Q: The target is the preprotein translocase subunit SecB from Verrucomicrobiota.

Target sequence: MTPSPLQLERHFFSKVQIDAGPANKPGVANALLCEMEIGQAVEEPKRFQVVLRLKLQSPPDNTASYTGEIHAVGLFKVVNGWPEERIGDLVEANGAAFLYGCIREMVLNVTSRGPWPAVTLGAVTFVQPKTKPANSASAALLPQEAGKS

Starting binder: NNNFLFISKSDLKRRFLEYAKKVKNEKDKKMFRLLYYALFGSEKEKERTKKSKEYKRILKERGLGKSHEDYIKLFKKFGMDEETALGIFLWLQ

Predicted complex (target, then binder):
């Protein structure tokens, strides 16, 4: 067991909302809408904030047993000596995976006290397929001003 | 069962842009541009776009109503898989 190059300094939930539906619907698959934001501290370039927002929704044509919205925030530090060009991938993959695990446990804990069988979120990966740098492809085809990120 | 439909915004953005690159028709390019801002813009850009007459007109012209089926049907014409088209619908709500 070796310490991660991405160390957690603090984490918290800024939103926890879980609602039980009117009936148990064991065959209904929830939609999980996941959004992530990453910020870097201006004066501390190895410190990062990751925000993971997850919506647990009913599918369009049915009602799920539980729905909700959970926001998790992590404050991380990258160890000295980690390659600068790999920091983005590290923070995105490992930071998001940590926060998703926190959200999984929160959903399980809350739904365990609810009227229907508890929900355990499935396993996911935040490791991106290897691609070209994002700025070259997206800048060429879409918004005149958005293409510079 | 704990079956889930996993729809991340970053994966949706990547797939959306891959389809957008293939669009040649100017009306179709305009639709994809407006949807891009409505889905992936800043909070101000999303609100401005969704309230615009141009955005509302294009959704109406393309038959993009309140049903997810409208989205799946339309985007299938661009070779889009159902999961991605459903993601567009869900993230616009």
């Amino acid at each position: 067991m070796t310490p991660s190059p991405l160390q957690l300094e603090r984490h918290f939930f800024s939103k926890v909302q879980i609602d039980a539906g009117p009936a148990n619907k064991p065959g209904v698959a929830n939609a999980l809408l996941c959004e992530m934001e990453i910020g870097q501290a201006v004066e501390e370039p190895k410190r990062f904030q990751v925000v993971l927002r997850l919506k647990l929704q009913s599918p369009p044509d049915n009602t799920a047993s539980y729905t909700g919205e959970i926001h998790a925030v992590g404050l991380f530090k990258v160890v000295n000596g980690w390659p600068e060009e790999r920091i983005g991938d590290l923070v995105e993959a490992n930071g998001a995976a940590f926060l998703y695990g926190c959200i999984r446990e929160m959903v399980l804990n809350v739904t365990s006290r609810g009227p229907w069988p508890a929900v355990t979120l499935g396993a996911v990966t935040f490791v991106q397929p290897k691609t070209k740098p994002a700025n070259s492809a997206s800048a060429a085809l879409l918004p005149q001003e958005a293409g510079k990120s | 069962n704990n079956n889930f439909l996993f729809i991340s915004k970053s994966d949706l953005k990547r797939r959306f842009l891959e389809y957008a690159k293939k669009v040649k028709n100017e009306k179709d390019k305009k639709m994809f541009r407006l949807l891009y801002y409505a889905l992936f813009g800043s909070e101000k850009e999303k609100e401005r776009t969704k309230k615009s007459k141009e955005y509302k007109r294009i959704l109406k012209e393309r038959g993009l109503g309140k049903s997810h089926e409208d989205y799946i049907k339309l985007f299938k014409k661009f070779g889009m898989d159902e999961e991605t088209a459903l993601g567009i619908f869900l993230w616009l709500q």

A: All structures and binding effects here are computed predictions, and none of these binders has been made or tested.

Q: The first mutant carries S8I, W91Y and Q93L. The binder's strand residue Ser8 grazes the target's Cys34, helical Trp91 lies against Leu33, Cys34 and Glu35, and terminal Gln93 has no steady partner. Is it a stronger binder?

A: Yes, it is predicted to be far stronger, and becomes the baseline. Ile8 reaches the target's Phe126, Tyr91 keeps Leu33 and hydrogen-bonds to the Cys34 backbone, and Leu93 brushes Gln57. The binder shifts, bringing its Phe6 against Cys34 and Phe126. Extra nonpolar burial probably helps, though no mutation is isolated.

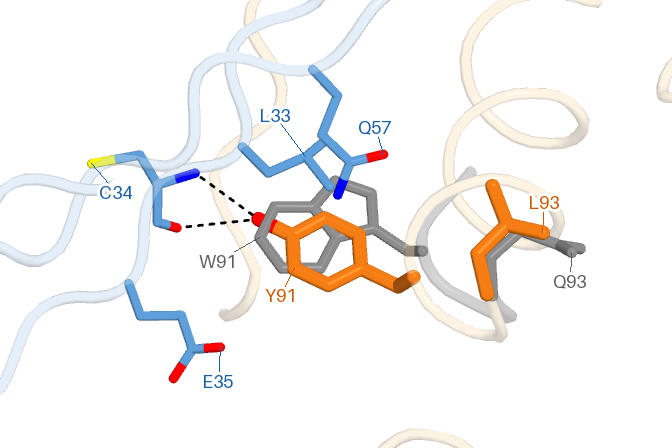
W91Y and Q93L beside target Leu33, Cys34, Glu35 and Gln57, with old side chains gray, new ones orange and target residues blue. The close-ups each come from a single predicted structure, whose polar contacts are dashed; the text counts only contacts that most of the models share.

Q: K13Q, R15V and E18L change first-helix residues with no steady target contact. Do they favour or disfavour binding?

A: They disfavour it in the prediction, so the baseline stays. The new residues find no partners either, while the binder's Phe4 slides off the target's Gly122 and Val124. The contacts don't explain that movement.

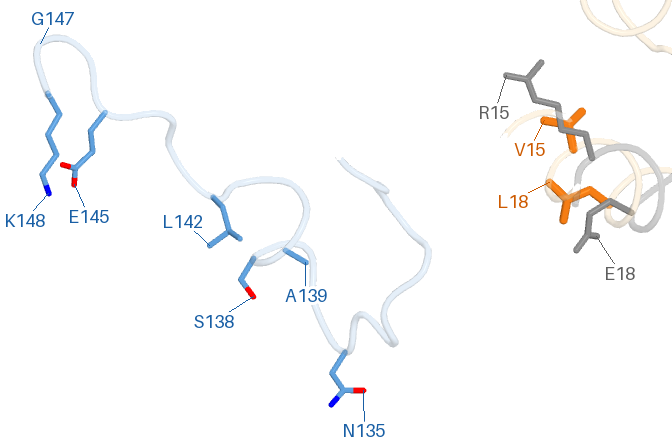
R15V and E18L with target residues including Ser138, Leu142 and Glu145.

Q: Next are R15L and E69R. The binder's Arg15 has no steady contact, and Glu69, in its fifth helix, sits near the target's like-charged Asp61. Do they reduce binding?

A: Yes, predicted binding falls and both are dropped. Arg69 forms a salt bridge with Asp61, and Leu15 finds no partner. But the binder shifts, its Phe4 losing Val124 and its Phe6 losing Cys34, which may outweigh the better charge pairing.

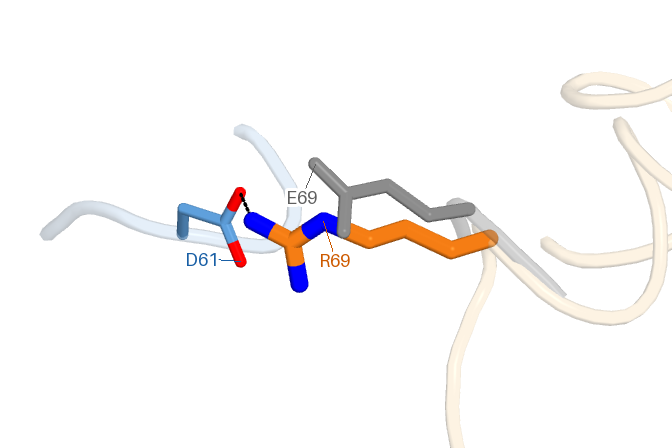
E69R beside target Asp61.

Q: Is the F6M, S10A, R15D mutant stronger? The binder's strand residue Phe6 covers the target's Leu32, Cys34, Val124 and Phe126, while Ser10 and Arg15 lack steady contacts.

A: No, it is predicted to be far weaker and is discarded. It has no reliable placement, so new contacts can't be assigned. Losing the broad aromatic ring is a plausible cause, but the helix mutations could contribute.

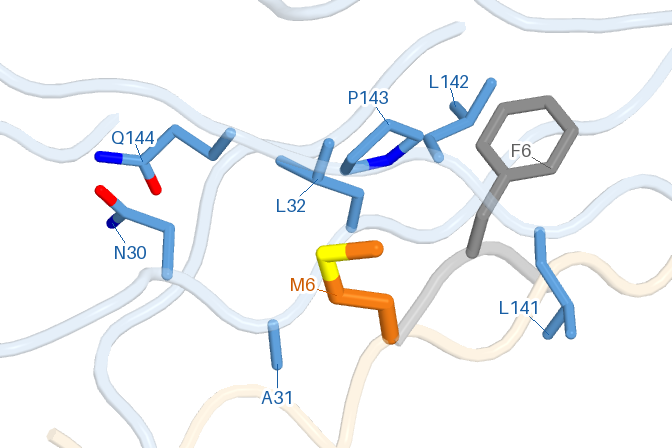
F6M with target residues including Asn30, Ala31 and Leu32.

Q: How do L5Q, L17A and K21L affect binding? The binder's Leu5 touches the target's Ala31 and pairs backbones with Leu32. In its first helix, Leu17 meets Leu142 and Lys21 has no steady partner.

A: They are predicted to disfavour it strongly, and none is kept. Gln5 retains backbone pairing and Ala31, Ala17 only skims Ala137 and Leu141, and Leu21 meets Ala137. The binder's Phe4 leaves Gly122 and Val124, and Phe6 leaves Cys34. Giving up two leucines may unsettle the nonpolar packing.

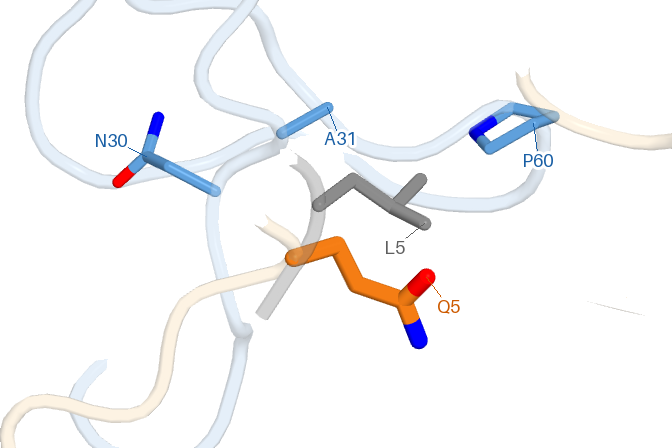
L5Q with target Asn30, Ala31 and Pro60.

Q: Do F6L, L17E and L93N reduce binding? Binder Phe6 spans its four-residue hydrophobic patch, Leu17 touches target Leu142, and Leu93 brushes Gln57.

A: Yes, the modelled binding is weaker, so the baseline stands. Leu6 holds Leu32 and Val124 but misses Cys34 and Phe126, and neither Glu17 nor Asn93 has a steady contact. All three give up nonpolar surface, the likely shared cost.

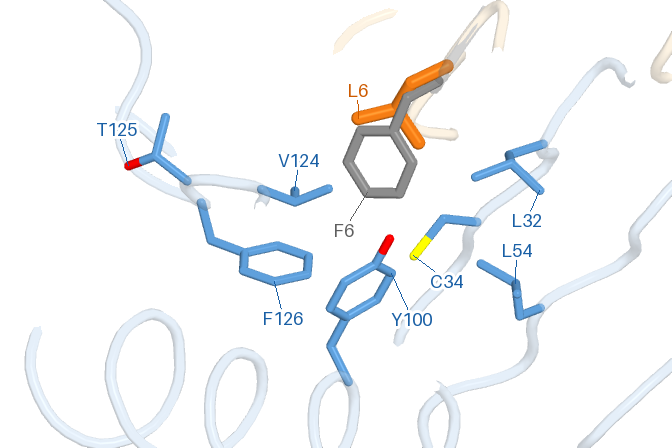
F6L with target residues including Leu32, Cys34, Val124 and Phe126.

Q: Now K9A, R14M, K21E and L93D. Binder Lys9, starting the first helix, bonds to the target's Cys34 backbone and forms a salt bridge with Glu35. Arg14 and Lys21 lack steady partners, and Leu93 brushes Gln57. Is this mutant stronger?

A: No, it is predicted to be much weaker and is set aside. Ala9 keeps the backbone bond but cannot form the salt bridge. Glu21 pairs with the target's Lys132, Met14 grazes Gln128, and Asp93 loses Gln57. The new charge pair apparently cannot offset the losses, which include Phe4's hold on Gly122 and Val124.

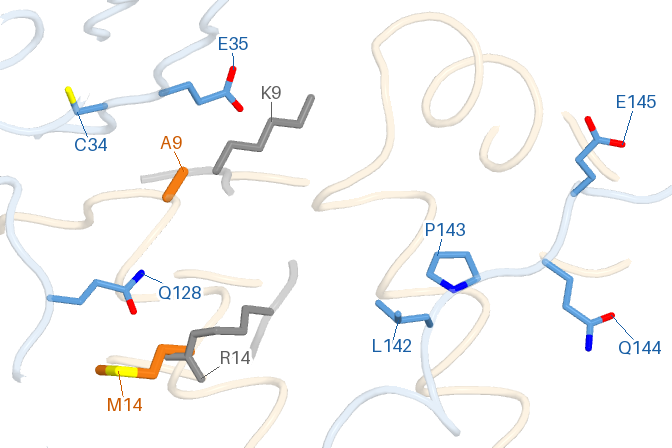
K9A and R14M with target residues including Cys34, Glu35 and Gln128.

Q: Do I8S, S10K and R14K favour or disfavour binding? Binder Ile8 rests against target Phe126, while Ser10 and Arg14 have no steady contacts.

A: They strongly disfavour it in the prediction and are not carried forward. Ser8 merely grazes Cys34, Lys10 forms a salt bridge with Glu92, and Lys14 skims Thr131. The binder's Phe4 also loses Leu32, Gly122 and Val124. Together with the first mutant, this suggests that position 8 benefits from a hydrophobic side chain.

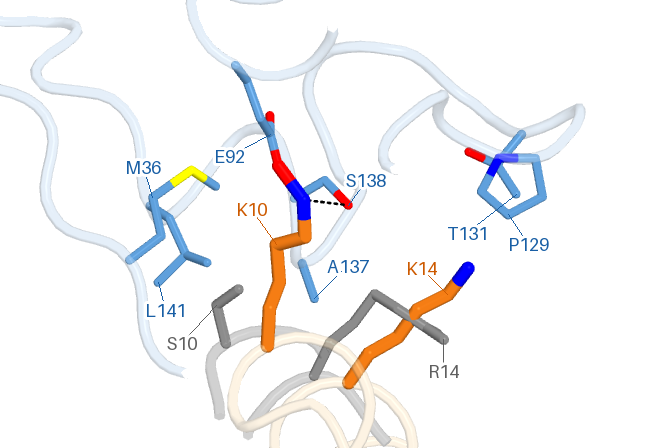
S10K and R14K with target residues including Glu92 and Thr131.

Q: Do F4N, E69Y and L90M reduce binding? The binder's loop residue Phe4 covers target Leu32, Gly122 and Val124, Glu69 is near Asp61, and Leu90, in the last helix, touches Leu33.

A: Yes, predicted binding drops sharply, and the baseline is unchanged. Asn4 hydrogen-bonds to the Asn30 backbone and touches Leu32, but leaves Gly122 and Val124. Tyr69 grazes Asp61, and Met90 adds Gln57 and Pro60. A small polar residue probably covers Phe4's patch poorly, masking any gain at position 90.

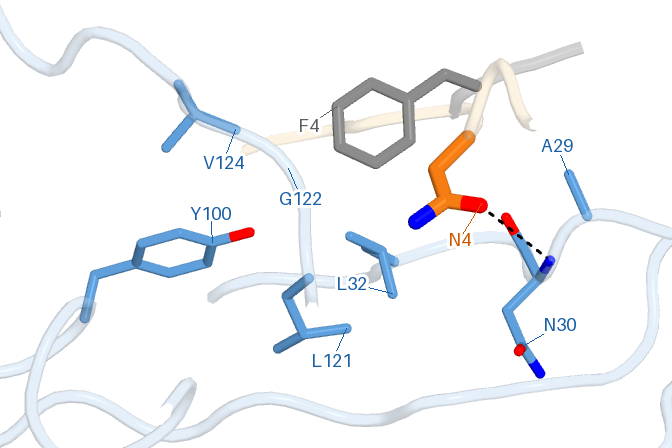
F4N with target residues including Asn30, Leu32, Gly122 and Val124.

Q: Is the N3M, L90F mutant stronger? Binder Asn3, in the opening loop, grazes target Ala29, and Leu90 touches Leu33.

A: Yes, it is predicted to be stronger and becomes the baseline. Met3 takes over Leu32, Gly122 and Val124, while Phe4 moves to Ala29, Ala31 and Pro59 and pairs backbones with Asn30. Phe90 spreads across Ala31, Leu33, Gln57 and Pro60. Either mutation could help by burying more nonpolar surface.

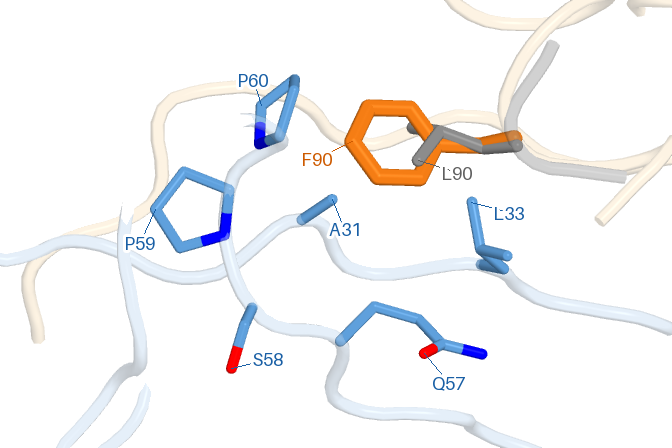
L90F with target residues including Ala31, Leu33, Gln57 and Pro60.

Q: What about F6V and F90T? Binder Phe6 covers target Leu32, Cys34, Val124 and Phe126, and Phe90 covers Ala31, Leu33, Gln57 and Pro60.

A: They are predicted to disfavour binding heavily and are rejected. Val6 retains only Leu32, Thr90 only Leu33, and the binder's Met3 slips off Gly122 and Val124. These short, branched side chains seem unable to span what the rings cover.

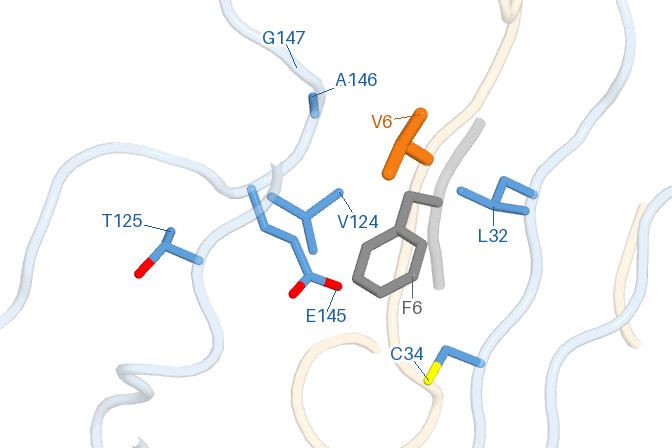
F6V with target residues including Leu32, Cys34 and Val124.

Q: Do L5V, F89L and F90N reduce binding? Binder Leu5 touches target Ala31 and pairs with Leu32, Phe89 in the last helix leans on Pro60, and Phe90 spans Ala31, Leu33, Gln57 and Pro60.

A: Yes, greatly in the prediction, so the baseline stays. No dependable bound arrangement emerges. Removing two neighbouring rings may strip the helix of its grip, but without contacts that remains a guess.

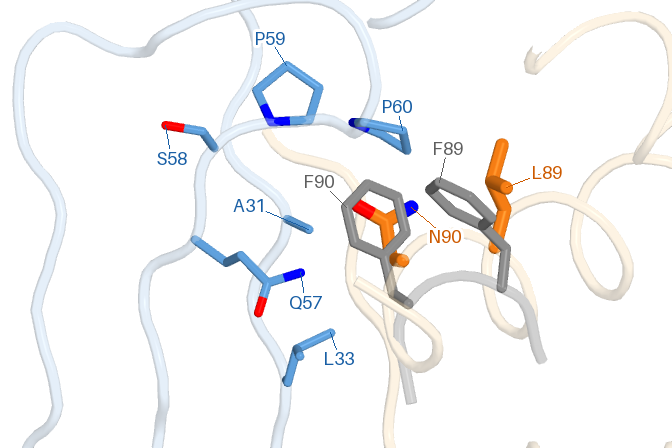
F90N and F89L with target residues including Leu33, Gln57 and Pro60.

Q: Next are F4L, I7M, R33I and H68R. Binder Phe4 meets target Ala29, Asn30, Ala31 and Pro59, and Ile7 pairs backbones with Leu32 and Cys34. Helical Arg33 has no steady partner, and His68, in the fifth helix, touches Pro60. Is this mutant stronger?

A: Yes, the predicted binding is stronger, making this the baseline. Leu4 keeps Ala29, Pro59 and the Asn30 backbone bond, Met7 preserves the pairing, and the binder's Ile33 finds no partner. Arg68 lies against Pro59, Phe90 trades Pro60 for Pro59, and Leu93 settles on Gln57 and Pro60. A closer fit around the prolines may explain the gain, and Met3 now covers the patch that once relied on Phe4.

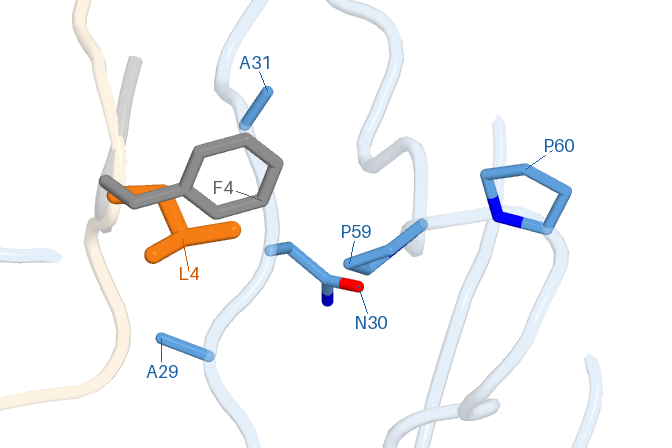
F4L with target Ala29, Asn30, Ala31, Pro59 and Pro60.

Q: Do K13Q and R68N favour or disfavour binding? Binder Lys13 has no steady contact, and Arg68 lies against target Pro59.

A: They are predicted to disfavour it strongly, and neither is kept. Gln13 finds no partner, and Asn68 only skims Pro60. Phe90 regains Pro60, but Leu93 loses Gln57 and Pro60. Asparagine may be too short here, though K13Q also appears in an earlier weakened mutant and could share the blame.

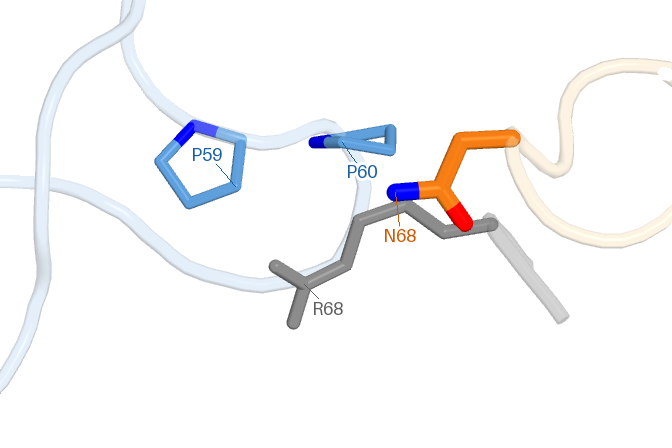
R68N beside target Pro59 and Pro60.

Q: Do F89E, F90Y, Y91F and L93Q reduce binding? Binder Phe89 touches target Pro60, and Phe90 covers Ala31, Leu33, Gln57 and Pro59. Tyr91 meets Leu33 and bonds to Cys34, while Leu93 touches Gln57 and Pro60.

A: Yes, predicted binding falls steeply, so they are dropped. Glu89 hardly reaches Pro60, Tyr90 loses Pro59, and Phe91 lacks the hydroxyl that bonds to Cys34. Gln93 hydrogen-bonds to Gln57 but leaves Pro60. Polar groups probably suit this proline surface poorly.

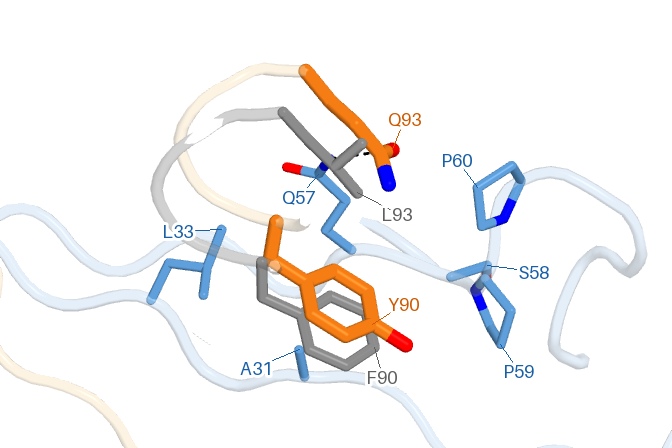
F90Y and L93Q with target residues including Leu33, Gln57, Pro59 and Pro60.

Q: Which design is best overall?

A: The baseline completed by F4L, I7M, R33I and H68R, which also carries S8I, W91Y, Q93L, N3M and L90F. It is predicted to bind far better than the start, with a confidently modelled interface.

Final sequence: NNMLLFMIKSDLKRRFLEYAKKVKNEKDKKMFILLYYALFGSEKEKERTKKSKEYKRILKERGLGKSREDYIKLFKKFGMDEETALGIFFYLL

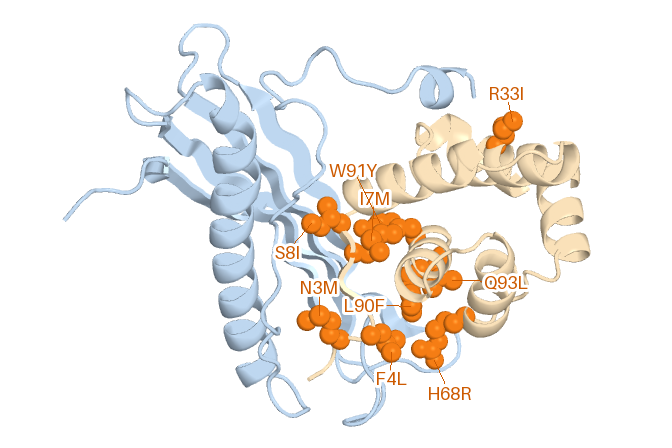
The final complex, with the target pale blue, the binder pale orange and side chains that differ from the start as orange spheres.

Q: What does this target want from a binder?

A: The predictions favour backbone pairing of binder residues 4, 5, 7 and 9 with the target's Asn30, Leu32 and Cys34, flanked by hydrophobic side chains. On one side, Met3, Phe6 and Ile8 cover Leu32, Cys34, Gly122, Val124 and Phe126. On the other, Leu4, Leu5, Phe89, Phe90, Leu93 and the long Arg68 cover Ala31, Leu33, Gln57 and the two prolines. Lys9 supplies a positive charge for Glu35, and Tyr91 a hydroxyl for the Cys34 backbone.

The predictions argue against shrinking Phe6 or Phe90, putting polar residues on these patches, and trading that packing for peripheral salt bridges. Because every mutant changes several residues, each single-position preference remains an inference.